# Antibody variants against a DUF2845 domain-containing protein

Target, a DUF2845 domain-containing protein: MMKTTLLAALLLLASLAQASSTLRCGSELISLGDSAWEVLRKCGEPVNQSQLGLKLQRDEYGLRYDVGVEEWIYGPRNGMYHILRFEGGRLRDIRSERNL

Starting antibody Fv: VH: QITLKESGPTLVKPTQTLTLTCTFSGFSLSTVGVFVSWIRQPPGKALEWLASIRGKYGKSNNPSLKSRLTVTKDTSKNQVVLTMTNMDPVDTATYYCARVIVAYEFGGVIDIWGQGTLVTVSS VL: DIQMTQSPSSLSTSVGDRVTITCRASQDISYYLAWYQQKPGKAPKLLIYAASKLASGVASRFSGSGSGTDFTFTISSLQPEDVATYFCQQGWSEHATFGQGTKLEIK

Co-folded model of the target and the binder:
Amino acid sequence: MMKTTLLAALLLLASLAQASSTLRCGSELISLGDSAWEVLRKCGEPVNQSQLGLKLQRDEYGLRYDVGVEEWIYGPRNGMYHILRFEGGRLRDIRSERNL
Amino acid sequence: QITLKESGPTLVKPTQTLTLTCTFSGFSLSTVGVFVSWIRQPPGKALEWLASIRGKYGKSNNPSLKSRLTVTKDTSKNQVVLTMTNMDPVDTATYYCARVIVAYEFGGVIDIWGQGTLVTVSS
Amino acid sequence: DIQMTQSPSSLSTSVGDRVTITCRASQDISYYLAWYQQKPGKAPKLLIYAASKLASGVASRFSGSGSGTDFTFTISSLQPEDVATYFCQQGWSEHATFGQGTKLEIK
């Protein structure tokens, strides 16, 4: 009973961690949290880049600050486009779509 | 023709704030893979990266100096501004702004340097 | 941070001699290494990028080699105008780091 519950929780956590957390570029992997520099070094130049504006965030002390939001598009690769969203210069989201 | 040029004070007293301006032409910060970096060279010592700016919002600072450094840009004037607080004699150096190109074929490469400006921190 | 250890710190040799300068990185940086020439009072000039590729307009007597952690810069036949300080730079990380430099002089 306890082992089955722990396994189910581990599978759930692994599933959530993989759902949009990495993208392979040749022999390299990019991961959420990577900087724009790291993504450029690993994946090269995107086919499109857009500035989406500012997003309000708070630091660990509750102070407000703004971060820039960018969207980079890679592909098509095997019929898929990969849409990367950066917040404050850090990769926050990876999505894949067949059509833009 | 691609150029970068540093401007600002050449003499600063301890505890004062240094403000340096990099005026550039012949390229755009909106091009992906293009950064402008601030790099300094103390007399007789190795070069040290200070900060970089990319695109509209991309900035990063050397962690060892991050509380002292601010980098901003004025896109209407093709300028990048470095502000460094609480200057000390050990901060005496030649300060460069430079263009860095980042690509998977070669990583980060500094292909164009400004002429540099010597900033002396002394009473 | 990635430490770059460069040697020798200075070198005095004759026109026409072969010059060899080395850099060692504290971790694997693949081939993401550049070499620069800096003359007194002047900004550095890019000579070599990607460990071995010659920058535009750079004389063919300059060359580079290596990958991983060990890199070599060579001047095949030293010319009078090559008197300068030479240094390496790793371009692996955004926190660029540089070798201390090699001051090259002619006897």

Nothing was measured in the laboratory; all structures and effects on binding are a model's predictions.

## CDR-H1 and CDR-L3 at the target helix

The first step, H:F35R in CDR-H1, was predicted to be harmful, so the starting design remained the reference, the best variant so far. (H: and L: mark the antibody's heavy and light chains, target residues have no prefix, and each chain is numbered sequentially.) The phenylalanine had rested against W37 and L40 on a target helix, whereas the arginine variant could not be placed reliably. A charged group was probably a poor match for these nonpolar side chains.

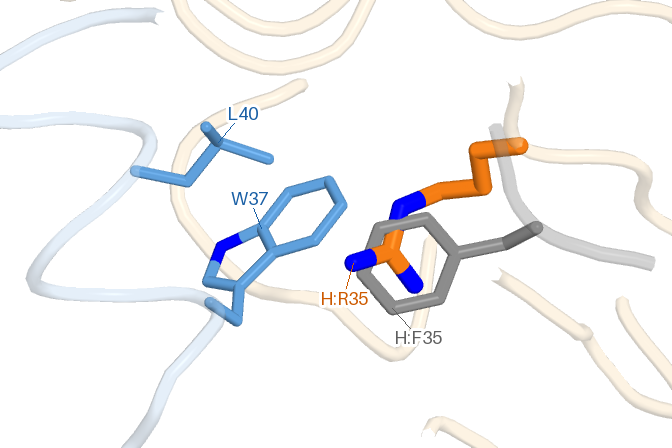
H:F35R beside target W37 and L40, with the old side chain in gray, the new one in orange and target residues in blue. These views use one predicted model apiece and draw its polar contacts as dashes; the text follows the consensus of the predictions, so the two can differ.

With L:W92Y in CDR-L3, computed binding went up, and this variant became the reference. Tryptophan had lain against R41 and made backbone hydrogen bonds to W37 and R41. The smaller tyrosine ring preserved the packing and the bond to R41, but the bond to W37 disappeared. These contacts did not explain the gain.

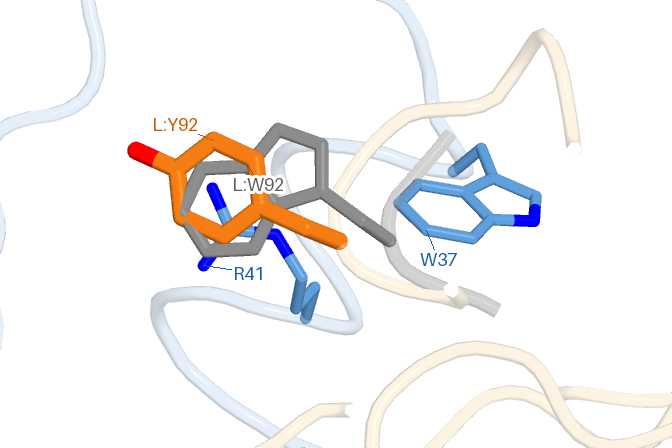
L:W92Y with target W37 and R41.

Further along that loop, L:E94P had a strongly negative predicted effect. In the reference, the glutamate hydrogen-bonded to S35 and leaned on W37; with proline, no dependable binding arrangement emerged. Proline removes the carboxylate and restricts the backbone, and either change could have mattered.

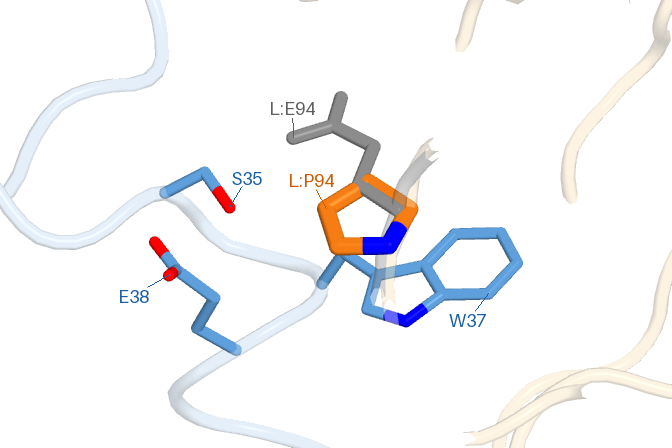
L:E94P with target S35, W37 and E38.

L:E94A was predicted to be very harmful. The glutamate's contacts with S35 and W37 again gave way to an uncertain complex. Since alanine is far easier on a backbone than proline, the shared result pointed to the loss of the glutamate side chain itself.

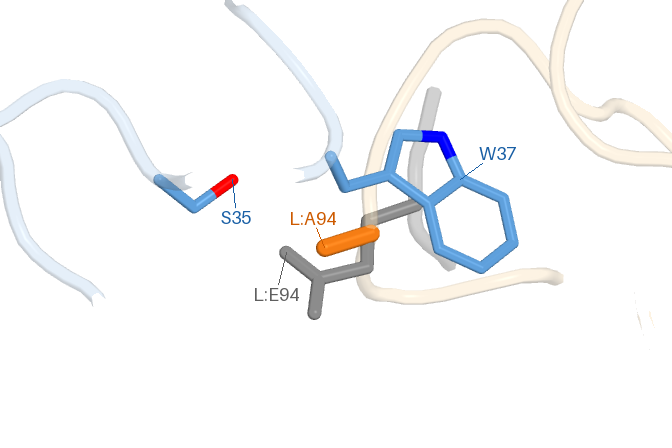
L:E94A with target S35 and W37.

## The E70 salt bridge and the surroundings of R41

The substitution H:R54K in CDR-H2 lowered computed binding. Arginine had formed a salt bridge with E70 and touched A36. Lysine kept the bridge but lay against W72 instead, while H:Y57 gained contact with V67. Positive charge alone therefore seemed insufficient, and arginine's broad, flat guanidinium group may have fitted better between the target's helix and strand.

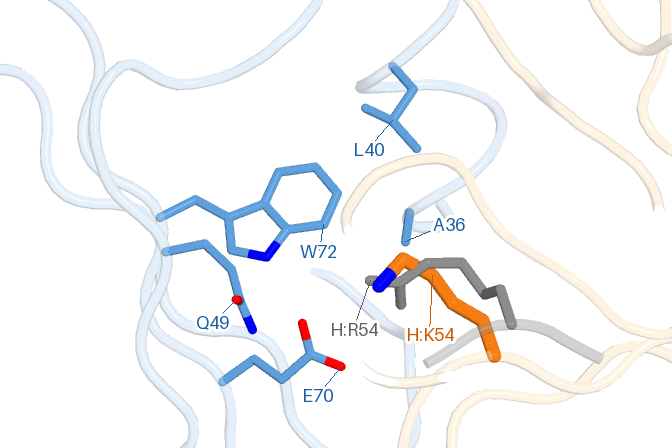
H:R54K with target A36, L40, Q49, E70 and W72.

The predicted effect of L:S93Y in CDR-L3 was negative. Serine had only grazed W37, and the much larger tyrosine did no more than brush W37 and E38. Elsewhere, H:V102 gained packing against L40, and L:E94 lost its hydrogen bond to S35. The ring may have disturbed the loop without finding a useful surface of its own.

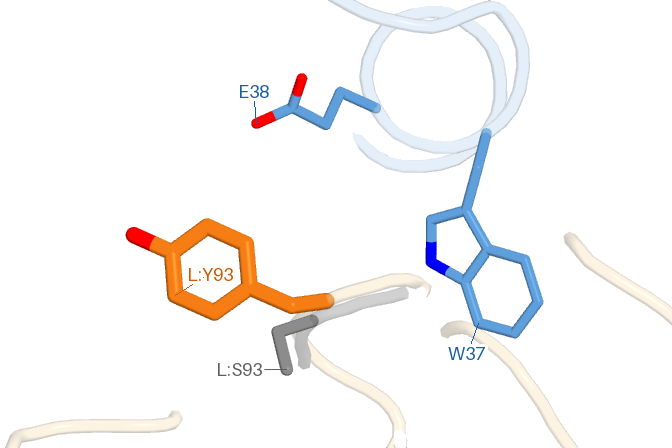
L:S93Y with target W37 and E38.

H:A103G in CDR-H3 was predicted to be harmless but offered no advantage, and it was not kept. Both residues made only glancing contact with L40 and R41, suggesting that the methyl group did little. H:V102 again gained L40, and L:E94 again lost its bond to S35, so that bond alone was unlikely to explain the previous step.

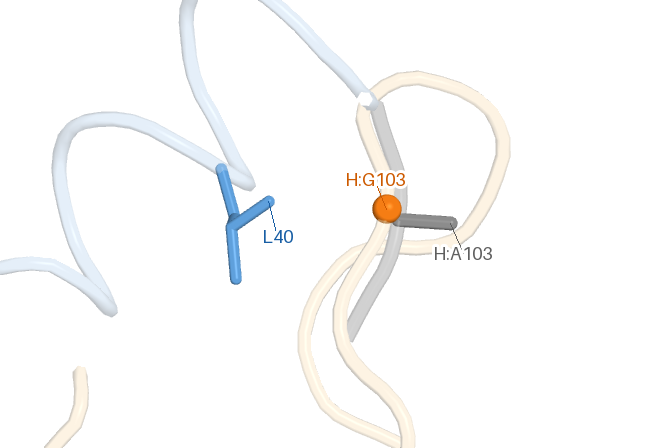
H:A103G with target L40.

Computed binding fell sharply with L:Y32R in CDR-L1. The tyrosine had packed against R41, and the arginine variant gave no trustworthy structure to compare. An aromatic ring offers a favorable face to an arginine, so the substitution plausibly exchanged a good partner for R41 for a repelling positive charge.

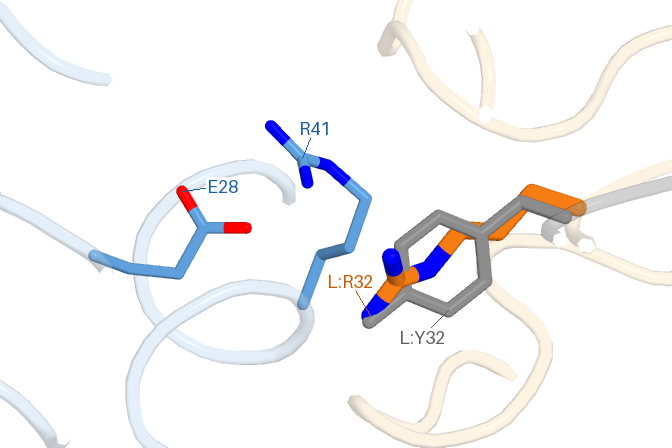
L:Y32R with target E28 and R41.

## CDR-H2 at the strands and the G89 loop

H:Y57M left computed binding about level, and the reference kept its tyrosine. The ring had covered the strand residues L54 and G68, whereas methionine settled against D66 and V67. Meanwhile H:V32 traded E45 for L40, which H:V102 also reached. This stretch of strand seemed able to accommodate either an aromatic ring or a flexible nonpolar chain.

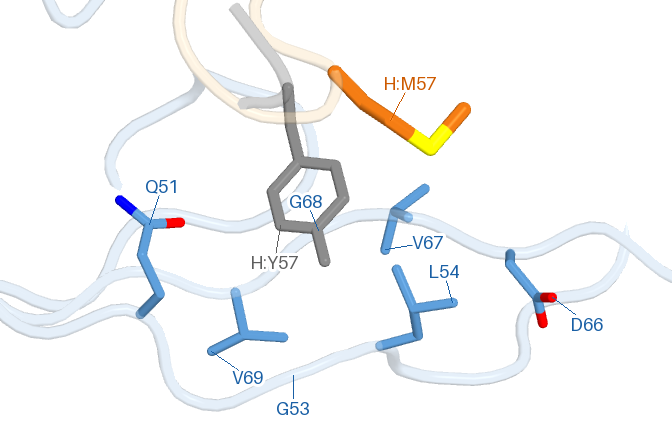
H:Y57M with target residues including L54, D66, V67 and G68.

At the adjacent position, H:G58D had a strongly positive predicted effect and was carried forward with L:W92Y as the new reference. Glycine had made no lasting contact, while aspartate reached G89 in a target loop. H:Y57 spread onto D66 and V67, although H:V32 lost E45 and H:R54 lost A36. The short side chain may have fitted closely against the glycine backbone and steadied CDR-H2, letting the neighboring tyrosine cover more of the strand.

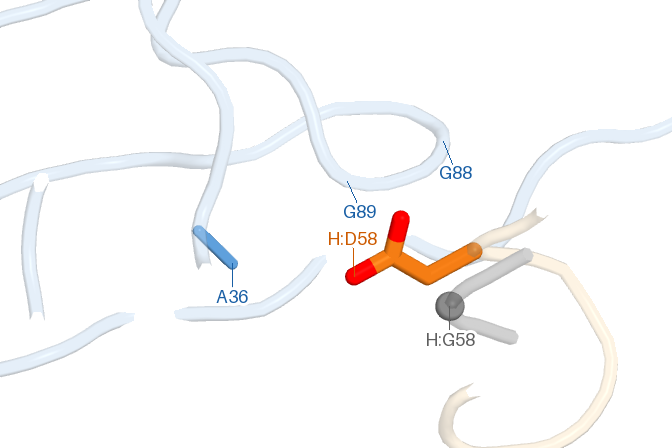
H:G58D with target A36, G88 and G89.

## Side chains around W37

L:E94I sent computed binding far below the new reference. Isoleucine packed against W37 as glutamate had; L:Y92 gained a backbone hydrogen bond to W37, and H:F35 lost contact with L40. The glutamate had no bond to S35 in this reference, so that could not account for the difference. Taken with proline and alanine, the result suggested a need for glutamate's charge or shape, beyond simply touching W37.

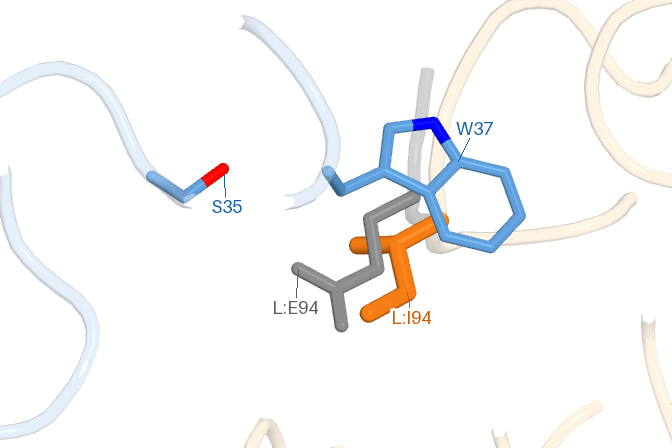
L:E94I with target S35 and W37.

H:F35A was predicted to be severely harmful. Where phenylalanine had spanned W37 and L40, alanine made no consistent contact, and H:Y57 also slipped off D66. Removing the ring probably left a gap over the helix. As neither a small nonpolar residue nor a long charged one had replaced it well, the position appeared to need both bulk and hydrophobicity.

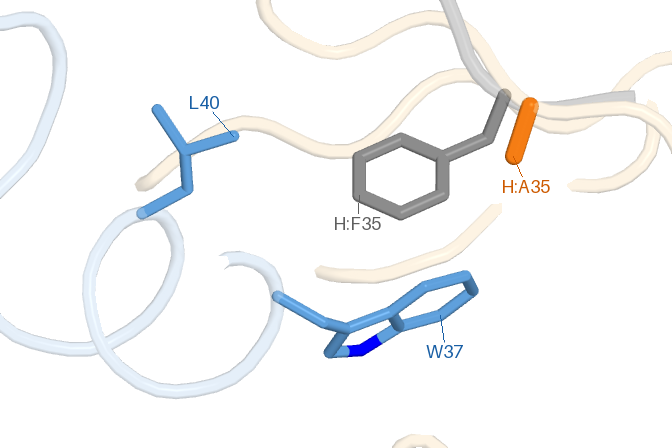
H:F35A with target W37 and L40.

## CDR-H3 at the helix's C-terminus

H:Y104R was predicted to be helpful and joined the reference. Tyrosine had merely skimmed L40, R41, K42 and G44, whereas arginine packed along R41, K42 and C43. No salt bridge appeared, and R41 and K42 are themselves positive. The flexible side chain probably followed the surface more closely than the rigid ring, perhaps aided by the partial negative charge at a helix's C-terminal end.

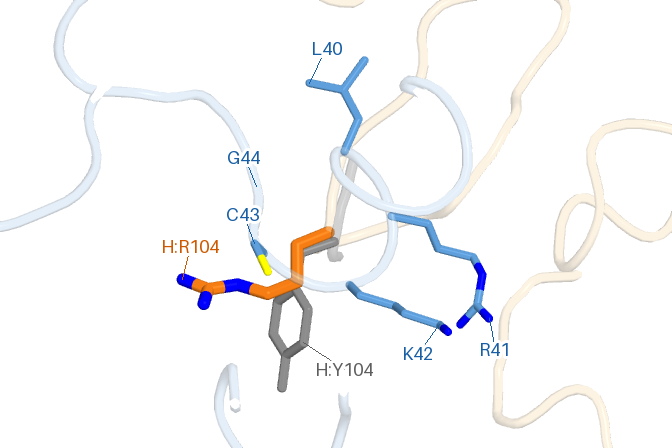
H:Y104R with target L40, R41, K42, C43 and G44.

H:A103G, now beside that arginine, again made no appreciable difference to computed binding, and alanine stayed. Either residue lay just at the edge of L40 and R41. The agreement between the two backgrounds supported the view that this methyl group was dispensable.

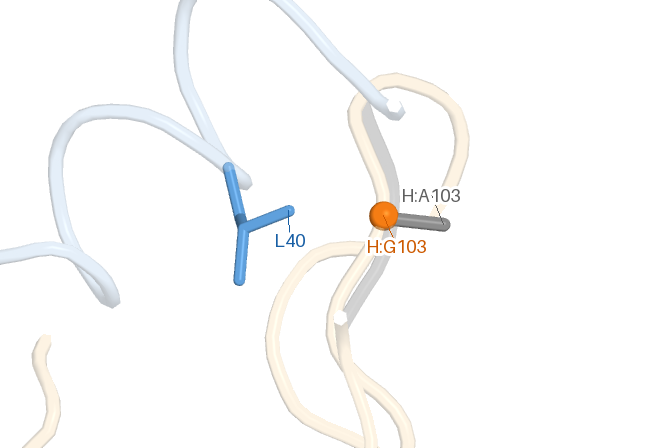
H:A103G with target L40.

## CDR-H2 near E70 and CDR-L3 near R41

The predicted effect of H:D58Q was strongly negative. Aspartate had packed only against G89; glutamine kept that contact, extended to A36 and E70, and hydrogen-bonded to E70. However, H:R54 lost its salt bridge with E70, instead meeting L40 and hydrogen-bonding to Q49. H:V32 lost P46, H:Y57 lost V67, and L:E94 regained its bond to S35. The longer, neutral side chain seemed to compete with H:R54 for E70, adding contacts of its own at the expense of a more valuable charge pair.

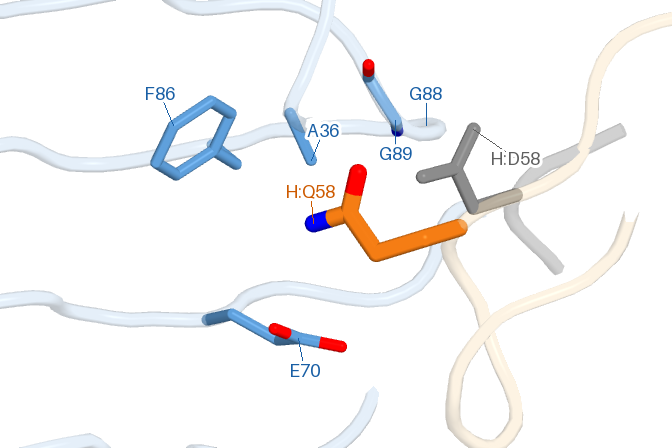
H:D58Q with target A36, E70, F86, G88 and G89.

The reversal L:Y92W left computed binding essentially unchanged, so tyrosine was retained. Both residues packed against R41 and made a backbone hydrogen bond to it. Tyrosine's earlier advantage thus appeared to depend on the rest of the design, with either ring serving in this background.

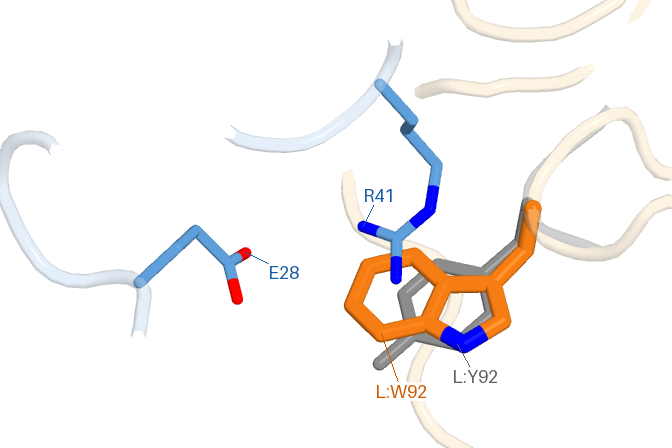
L:Y92W with target E28 and R41.

## The interface as a whole

The highest-ranked variant carried L:W92Y, H:G58D and H:Y104R. Its predicted binding was far better than that of the starting design, and its interface was modelled with confidence.

Its sequence: VH: QITLKESGPTLVKPTQTLTLTCTFSGFSLSTVGVFVSWIRQPPGKALEWLASIRGKYDKSNNPSLKSRLTVTKDTSKNQVVLTMTNMDPVDTATYYCARVIVAREFGGVIDIWGQGTLVTVSS VL: DIQMTQSPSSLSTSVGDRVTITCRASQDISYYLAWYQQKPGKAPKLLIYAASKLASGVASRFSGSGSGTDFTFTISSLQPEDVATYFCQQGYSEHATFGQGTKLEIK

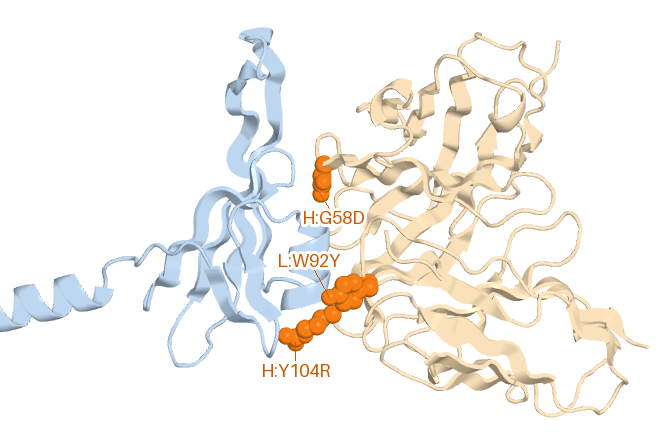
The whole complex, with the target in pale blue, the antibody in pale orange and the side chains that differ from the start as orange spheres.

On the target helix, the predictions favored nonpolar cover for W37 and L40, with a large hydrophobic ring at H:F35. H:V100 and H:V102 shared this patch, and H:V32 reached L40, P46, Q49 and W72, though none of these valines was varied. Glutamate was preferred at L:E94 beside W37, aromatic rings at L:Y32 and L:Y92 around R41, and arginine at H:R104 near the helix's end.

In CDR-H2, they favored H:R54 paired with E70 and the short, acidic H:D58 against G89. There was some latitude in the interface: H:Y57 tolerated methionine, H:A103 tolerated glycine, and L:Y92 tolerated tryptophan in the best variant.

The predictions argued against arginine in place of H:F35 or L:Y32, shrinking H:F35, nonpolar replacements for L:E94, a bulky ring at L:S93 and lysine at H:R54. They also disfavored glutamine at H:D58, whose added contacts came with the loss of the salt bridge to E70.